Designing a minibinder for a DUF7704 domain-containing protein from Hypocreomycetidae

Target sequence: MLLSPLPSSIPSSSGSVSASIMAQSTIPYCIFGVLEPTLQILGFAVASFTPHYLAHTQTPTTISHTLLPSEKIITYQLGNLFLLIAIFGLSIMNSASDPAVISTYLSALWWGDLGHIGVTAWGMGSQRLLNVREWTLINWTTMSFPIFFFTMRNLYFFGAF

Starting binder sequence: SPDDQDEDEEPIATILTLLAAIALIAGMAKRIFRNNDDAQKELDEIGKEYVEVIKEAAELVKDKEFDEGIELAEDLLQELLDVVARASQ

The two are predicted to dock like this:
Amino acid sequence: MLLSPLPSSIPSSSGSVSASIMAQSTIPYCIFGVLEPTLQILGFAVASFTPHYLAHTQTPTTISHTLLPSEKIITYQLGNLFLLIAIFGLSIMNSASDPAVISTYLSALWWGDLGHIGVTAWGMGSQRLLNVREWTLINWTTMSFPIFFFTMRNLYFFGAF
Amino acid sequence: SPDDQDEDEEPIATILTLLAAIALIAGMAKRIFRNNDDAQKELDEIGKEYVEVIKEAAELVKDKEFDEGIELAEDLLQELLDVVARASQ
Repeated sequence: MLLSPLPSSIPSSSGSVSASIMAQSTIPYCIFGVLEPTLQILGFAVASFTPHYLAHTQTPTTISHTLLPSEKIITYQLGNLFLLIAIFGLSIMNSASDPAVISTYLSALWWGDLGHIGVTAWGMGSQRLLNVREWTLINWTTMSFPIFFFTMRNLYFFGAF
Repeated sequence: SPDDQDEDEEPIATILTLLAAIALIAGMAKRIFRNNDDAQKELDEIGKEYVEVIKEAAELVKDKEFDEGIELAEDLLQELLDVVARASQ
């Protein structure tokens, strides 16, 4: 060690083999293995425990009411899908040893991002979509998160990390 | 109020968001500071505290003590930020 450069602030890999190929890269692991699943679990929790908050803050509604049972069921089902995708993300990012598995999963989510942005824009309508000054916190998060992850998936596919 | 879930839900969503922020920061910090043994020990302690904070926050929410639940989550978040700050030096 006396022959080494003074600081070991950026040590090379020690030759240990990680259990997951994704865990070898800090930036993509933090994005796809920590950030994305955590936000998906938050989406599940908000849909499950605060469904009126989630639904009513999507748009300023002229009908202020308790959600219909059908609206609650759909909201709960949406939350369940967030949880399912979070579980898939956590499982794949922490255990997959084949980079093709990672790429296939992120490719599927790439299409999911486009679908999410598209259906949200369709539901908001062109006037509300273009009037970003009127966007609620949920509108910002509902649009910003899939745009962000879509961008990050493209950067991953192009090898920027 | 029996039908006013919106008013009770806003502070609950705040608590959930704070808990998610703690998980996010702790998860990133465990990865970023993976070669810092002291940081790893402190982050493991944060993880143990996190489980207890979830249980306590659930009881506070059940009792409608929302401000206390928010403060509980904020205190753990601050403790975590202090760990990150020390690990960054």

All structures and binding outcomes described here are computed predictions, and none has been measured.

1. The starting binder serves as the working design, and the first mutant puts threonine in place of its Ala13, a first-helix residue resting against target Thr50 and Tyr53. The substitution is predicted to be harmless but no real help, so it is not kept. Threonine still meets Tyr53 and forms a hydrogen bond with Thr50. A new hydrogen bond need not add stability, perhaps because both partners give up water to make it.

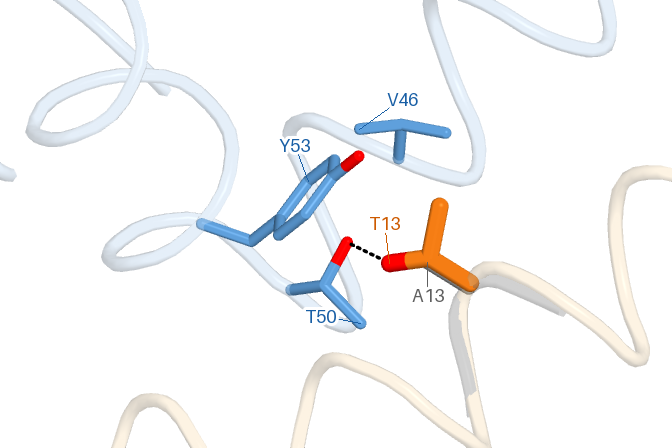
Threonine (orange) in place of binder Ala13 (gray), with target Val46, Thr50 and Tyr53 in blue. These views use one predicted model apiece and draw its polar contacts as dashes; the description keeps to bonds found in a majority of the models.

2. This mutant has aspartate in place of both Gln5 and Glu9 of the binder. Gln5 only grazes target His52, whereas Glu9 lies against target Thr50 and His52 and hydrogen-bonds to the His52 side chain and the backbone of His52 and Tyr53. Predicted affinity is much lower, and the working design stands. The mutant cannot be placed reliably on the target. Aspartate may be too short to reach the partners of Glu9, although the two substitutions are not tested separately.

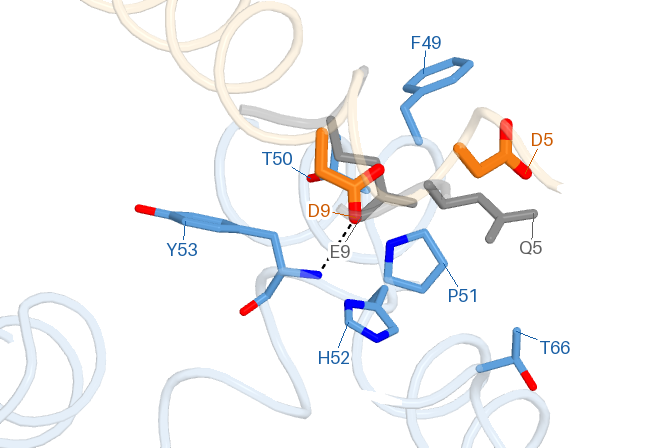
Aspartate in place of binder Gln5 and Glu9, with target residues including Thr50, His52 and Tyr53.

3. Leucine goes in place of binder Arg31, which sits late in the first helix, contacts target Ala23, Thr26, Tyr29 and Cys30, and hydrogen-bonds to Thr26 and the Ala23 backbone. The predicted effect is about neutral, and arginine stays. The binder shifts, bringing the leucine against target Ile27. Binder Thr17, Leu19 and Leu24 gain contact with target Leu137, Leu42 and Phe148, respectively, while binder Leu16, Ala20 and Leu24 part from target Phe49, Leu42 and Val34. The new packing plausibly offsets what is lost.

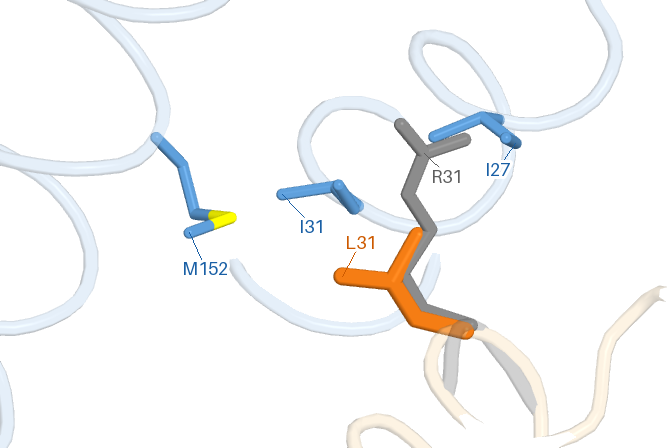
Leucine in place of binder Arg31, with the old binder laid onto the new pose beside target Ile27, Ile31 and Met152.

4. Midway along the same helix, leucine is tried in place of Ala20, whose methyl group touches target Leu42. This is predicted to destabilize the complex severely, and alanine is retained. No dependable binding arrangement emerges. A likely explanation is that the helices approach too closely here for a larger side chain, even a hydrophobic one.

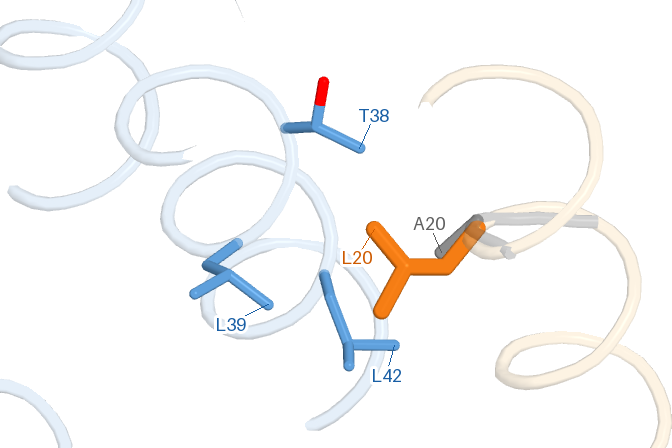
Leucine in place of binder Ala20, with target Thr38, Leu39 and Leu42.

5. The next mutant carries serine in place of binder Leu16, which nestles among target Ala45, Val46 and Phe49. The predicted effect is strongly negative, so the working design keeps leucine. The mutant's position on the target is uncertain. Small, polar serine probably cannot cover this hydrophobic patch as leucine does.

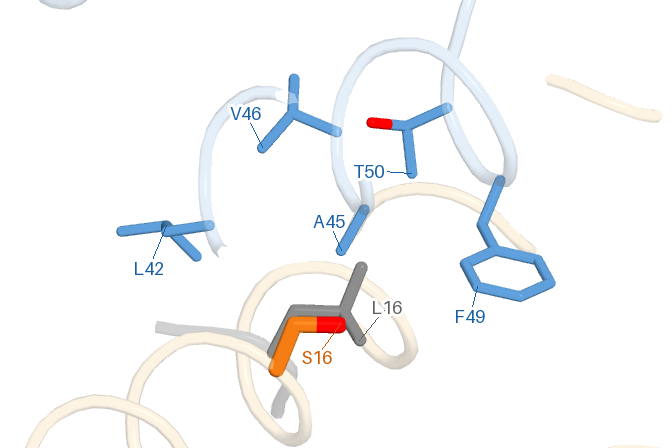
Serine in place of binder Leu16, with target residues including Ala45, Val46 and Phe49.

6. Lysine now stands in place of binder Ala20, the neighbour of target Leu42. It is predicted to be very harmful and is set aside. As with leucine at this position, no well-defined complex results. The two side chains differ in charge but are both much larger than alanine, which suggests that space is the shared problem. Burying lysine's charge could add a further cost.

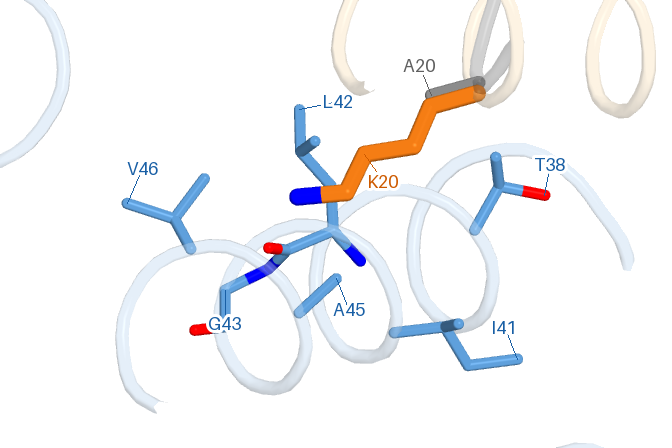
Lysine in place of binder Ala20, laid onto the earlier pose near target Thr38, Leu42 and Val46.

7. This mutant combines arginine in place of binder Gln5, which brushes target His52, with lysine in place of binder Arg34, a loop residue hydrogen-bonded to target Thr26. The pair is predicted to destabilize the complex greatly, and neither is adopted. There is no trustworthy placement from which to read contacts. Lysine may fail to reproduce arginine's hydrogen bond, or a long cation may fit poorly near His52, and the result cannot distinguish these possibilities.

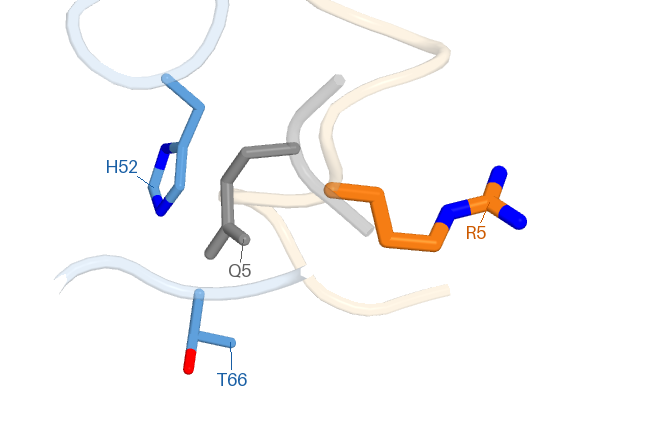
Arginine in place of binder Gln5, with target His52 and Thr66.

8. The binder receives lysine in place of Leu24 and aspartate in place of Arg31. Leu24 leans on target Val34 and Leu35, and Arg31 occupies the site around target Thr26. Predicted affinity is far lower, leaving the working design unchanged. The modelled binder finds no settled position. A charge may be unwelcome beside the nonpolar Val34 and Leu35, while aspartate offers neither the reach of arginine nor the greasy surface of the tolerated leucine. Either substitution could be responsible.

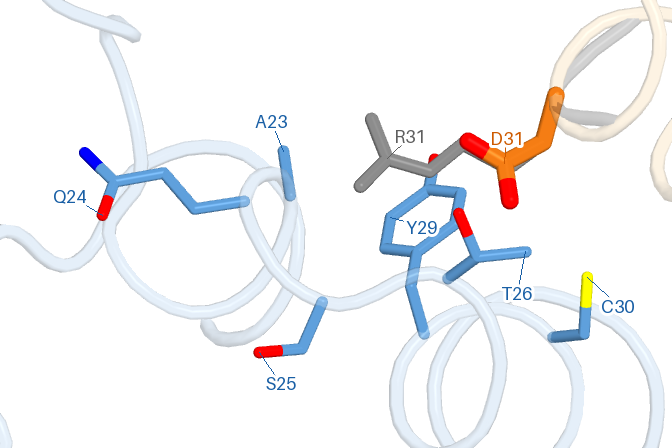
Aspartate in place of binder Arg31, laid onto the earlier pose near target Ala23, Thr26, Tyr29 and Cys30.

9. Here the binder has tryptophan in place of Glu10 and leucine in place of Thr17. The original residues make only glancing contact with target Tyr53 and Leu42, respectively. Together the substitutions are predicted to be highly harmful, and both are dropped. How this mutant would sit on the target is unresolved. Added bulk at either site might crowd the interface, but the original contacts do not explain so large a loss.

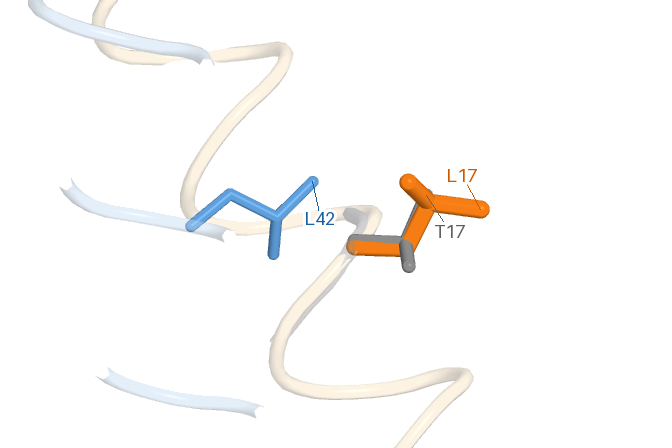
Leucine in place of binder Thr17, laid onto the earlier pose beside target Leu42.

10. Near the start of the first helix, leucine goes in place of binder Asp6, which hydrogen-bonds to target His56. The substitution is predicted to stabilize the complex, and this mutant becomes the working design. Leu6 gives up the hydrogen bond and lies against target Tyr53, while binder Pro2 gains contact with Ser64 and His65 in a target loop. Covering an aromatic ring with a nonpolar side chain seems to be worth more here than the polar interaction it replaces.

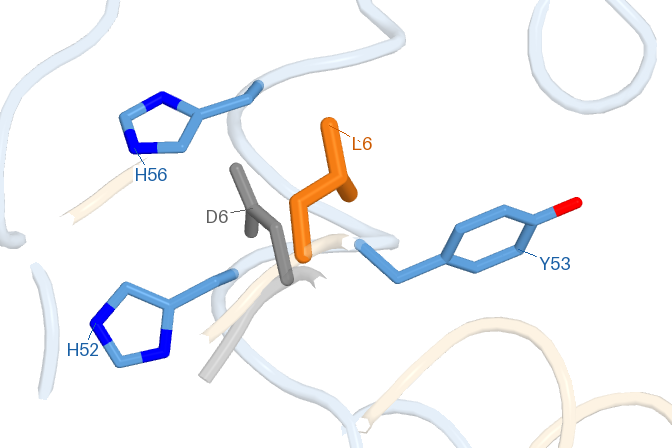
Leucine in place of binder Asp6, with target His52, Tyr53 and His56.

11. With Leu6 carried forward, the binder takes threonine in place of Ile12, which touches target Thr50, and alanine in place of Leu24, which touches target Val34 and Leu35. Predicted affinity is much higher, and both substitutions join the working design. Thr12 keeps the Thr50 contact, and Ala24 now meets target Thr38. Binder Glu10 also settles against target Tyr53, and binder Ile32 against target Cys30. A smaller residue at position 24 may let the helix seat more closely, and threonine may suit the polar Thr50, but the credit belongs to the pair.

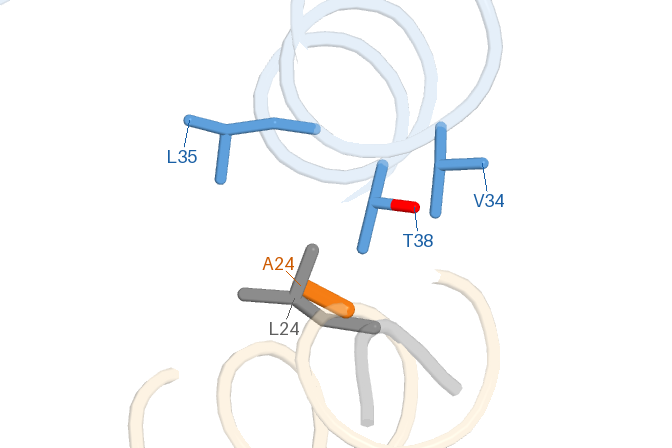
Alanine in place of binder Leu24, with target Val34, Leu35 and Thr38.

12. This mutant has leucine in place of binder Ala26, a first-helix residue with no consistent target contact. Predicted affinity is essentially unchanged, so alanine remains. Leucine makes no lasting contact either, presumably because this position faces away from the target.

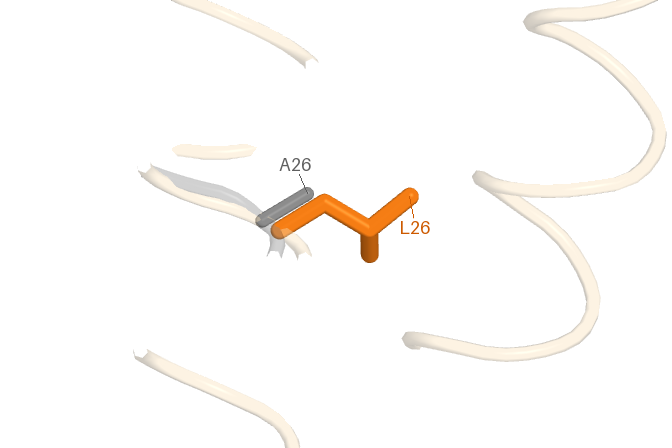
Leucine in place of binder Ala26, with no target residue near enough to be drawn.

13. Tyrosine is introduced in place of both Glu10 and Leu16 of the binder. In the working design, Glu10 rests on target Tyr53, and Leu16 on target Ala45, Val46 and Phe49. The predicted effect is large and negative, and the mutant is discarded. Its binding geometry cannot be assigned with confidence. A bulky ring with a hydroxyl may fit the Leu16 site poorly. However, both mutants with an aromatic residue at position 10 fare badly, so that substitution may contribute too.

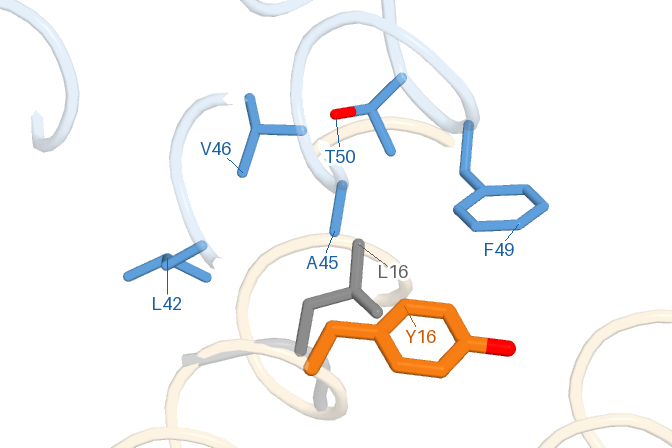
Tyrosine in place of binder Leu16, laid onto the earlier pose near target Ala45, Val46 and Phe49.

14. The binder now has glutamine in place of Glu9, the hydrogen-bonding partner of target His52 and Tyr53, and isoleucine in place of Leu16, which covers target Ala45, Val46 and Phe49. The combination is predicted to destabilize the complex sharply and is not kept. Gln9 preserves the packing and backbone hydrogen bonds but loses the bond to the His52 side chain. Ile16 loses Val46, and binder Arg31 no longer bonds to the backbone of target Ala23. The charge at position 9, the branching at position 16, or both appear to matter, conservative as these substitutions look.

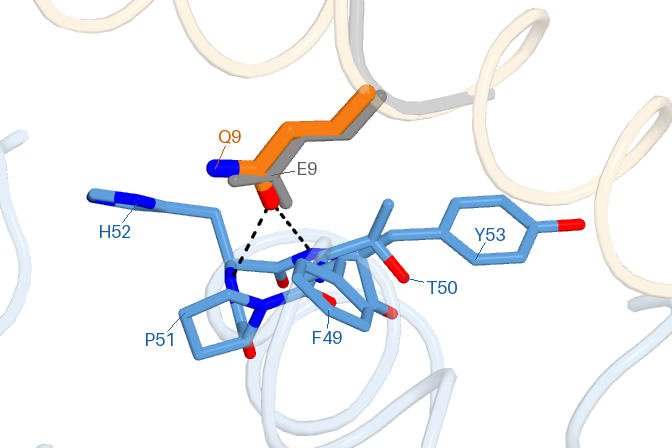
Glutamine in place of binder Glu9, with target residues including Thr50, His52 and Tyr53.

15. This mutant pairs phenylalanine in place of binder Leu6, which by now contacts target His52 and Tyr53, with arginine in place of binder Leu16, opposite target Ala45, Val46 and Phe49. It is predicted to be very harmful, and both leucines stay. No reliable model of the complex results. A charge on the hydrophobic patch is a plausible cause, in keeping with the poor showing of every mutant lacking Leu16, but phenylalanine's part is unknown.

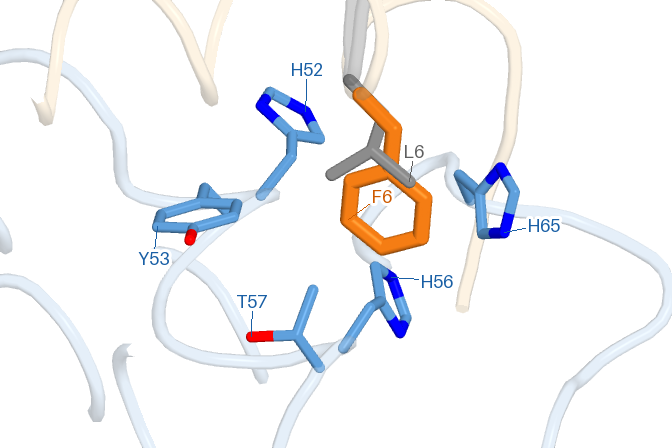
Phenylalanine in place of binder Leu6, laid onto the earlier pose near target His52, Tyr53 and His56.

The best design overall is mutant 11, with leucine in place of Asp6, threonine in place of Ile12 and alanine in place of Leu24. Its interface is modelled with confidence, and its predicted affinity is much higher than that of the starting binder.

Final binder sequence: SPDDQLEDEEPTATILTLLAAIAAIAGMAKRIFRNNDDAQKELDEIGKEYVEVIKEAAELVKDKEFDEGIELAEDLLQELLDVVARASQ

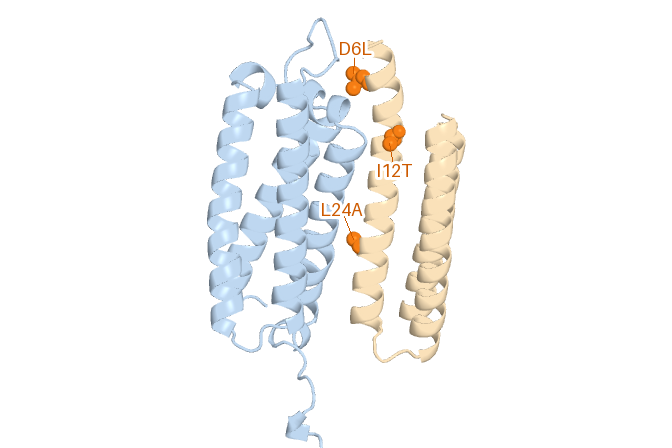
The whole final complex, with the target in pale blue, the binder in pale orange and the side chains that differ from the start as orange spheres.

Against this target, the predictions favor a binder that lays one long helix closely along a mostly helical surface. At the centre, they favor leucine at binder position 16, against target Ala45, Val46 and Phe49, and alanine at position 20, against target Leu42. Alanine at binder position 24 and threonine at position 12 are favored as a pair, while position 13 accepts alanine or threonine.

Near the start of the helix, the preferred residues are a nonpolar Leu6 and a hydrogen-bonding Glu9, both engaging target His52 and Tyr53. At the far end, binder Met28, Arg31 and Ile32 gather around target Cys30, and binder Arg34 bonds to target Thr26, although leucine is tolerated at position 31 with a shifted pose. The predictions argue most directly against bulk at binder position 20 and a small polar residue at position 16. On the less certain evidence of paired substitutions, they also discourage other replacements for Leu16, shortening or neutralizing Glu9, aromatic rings at position 10 and a charge at position 24.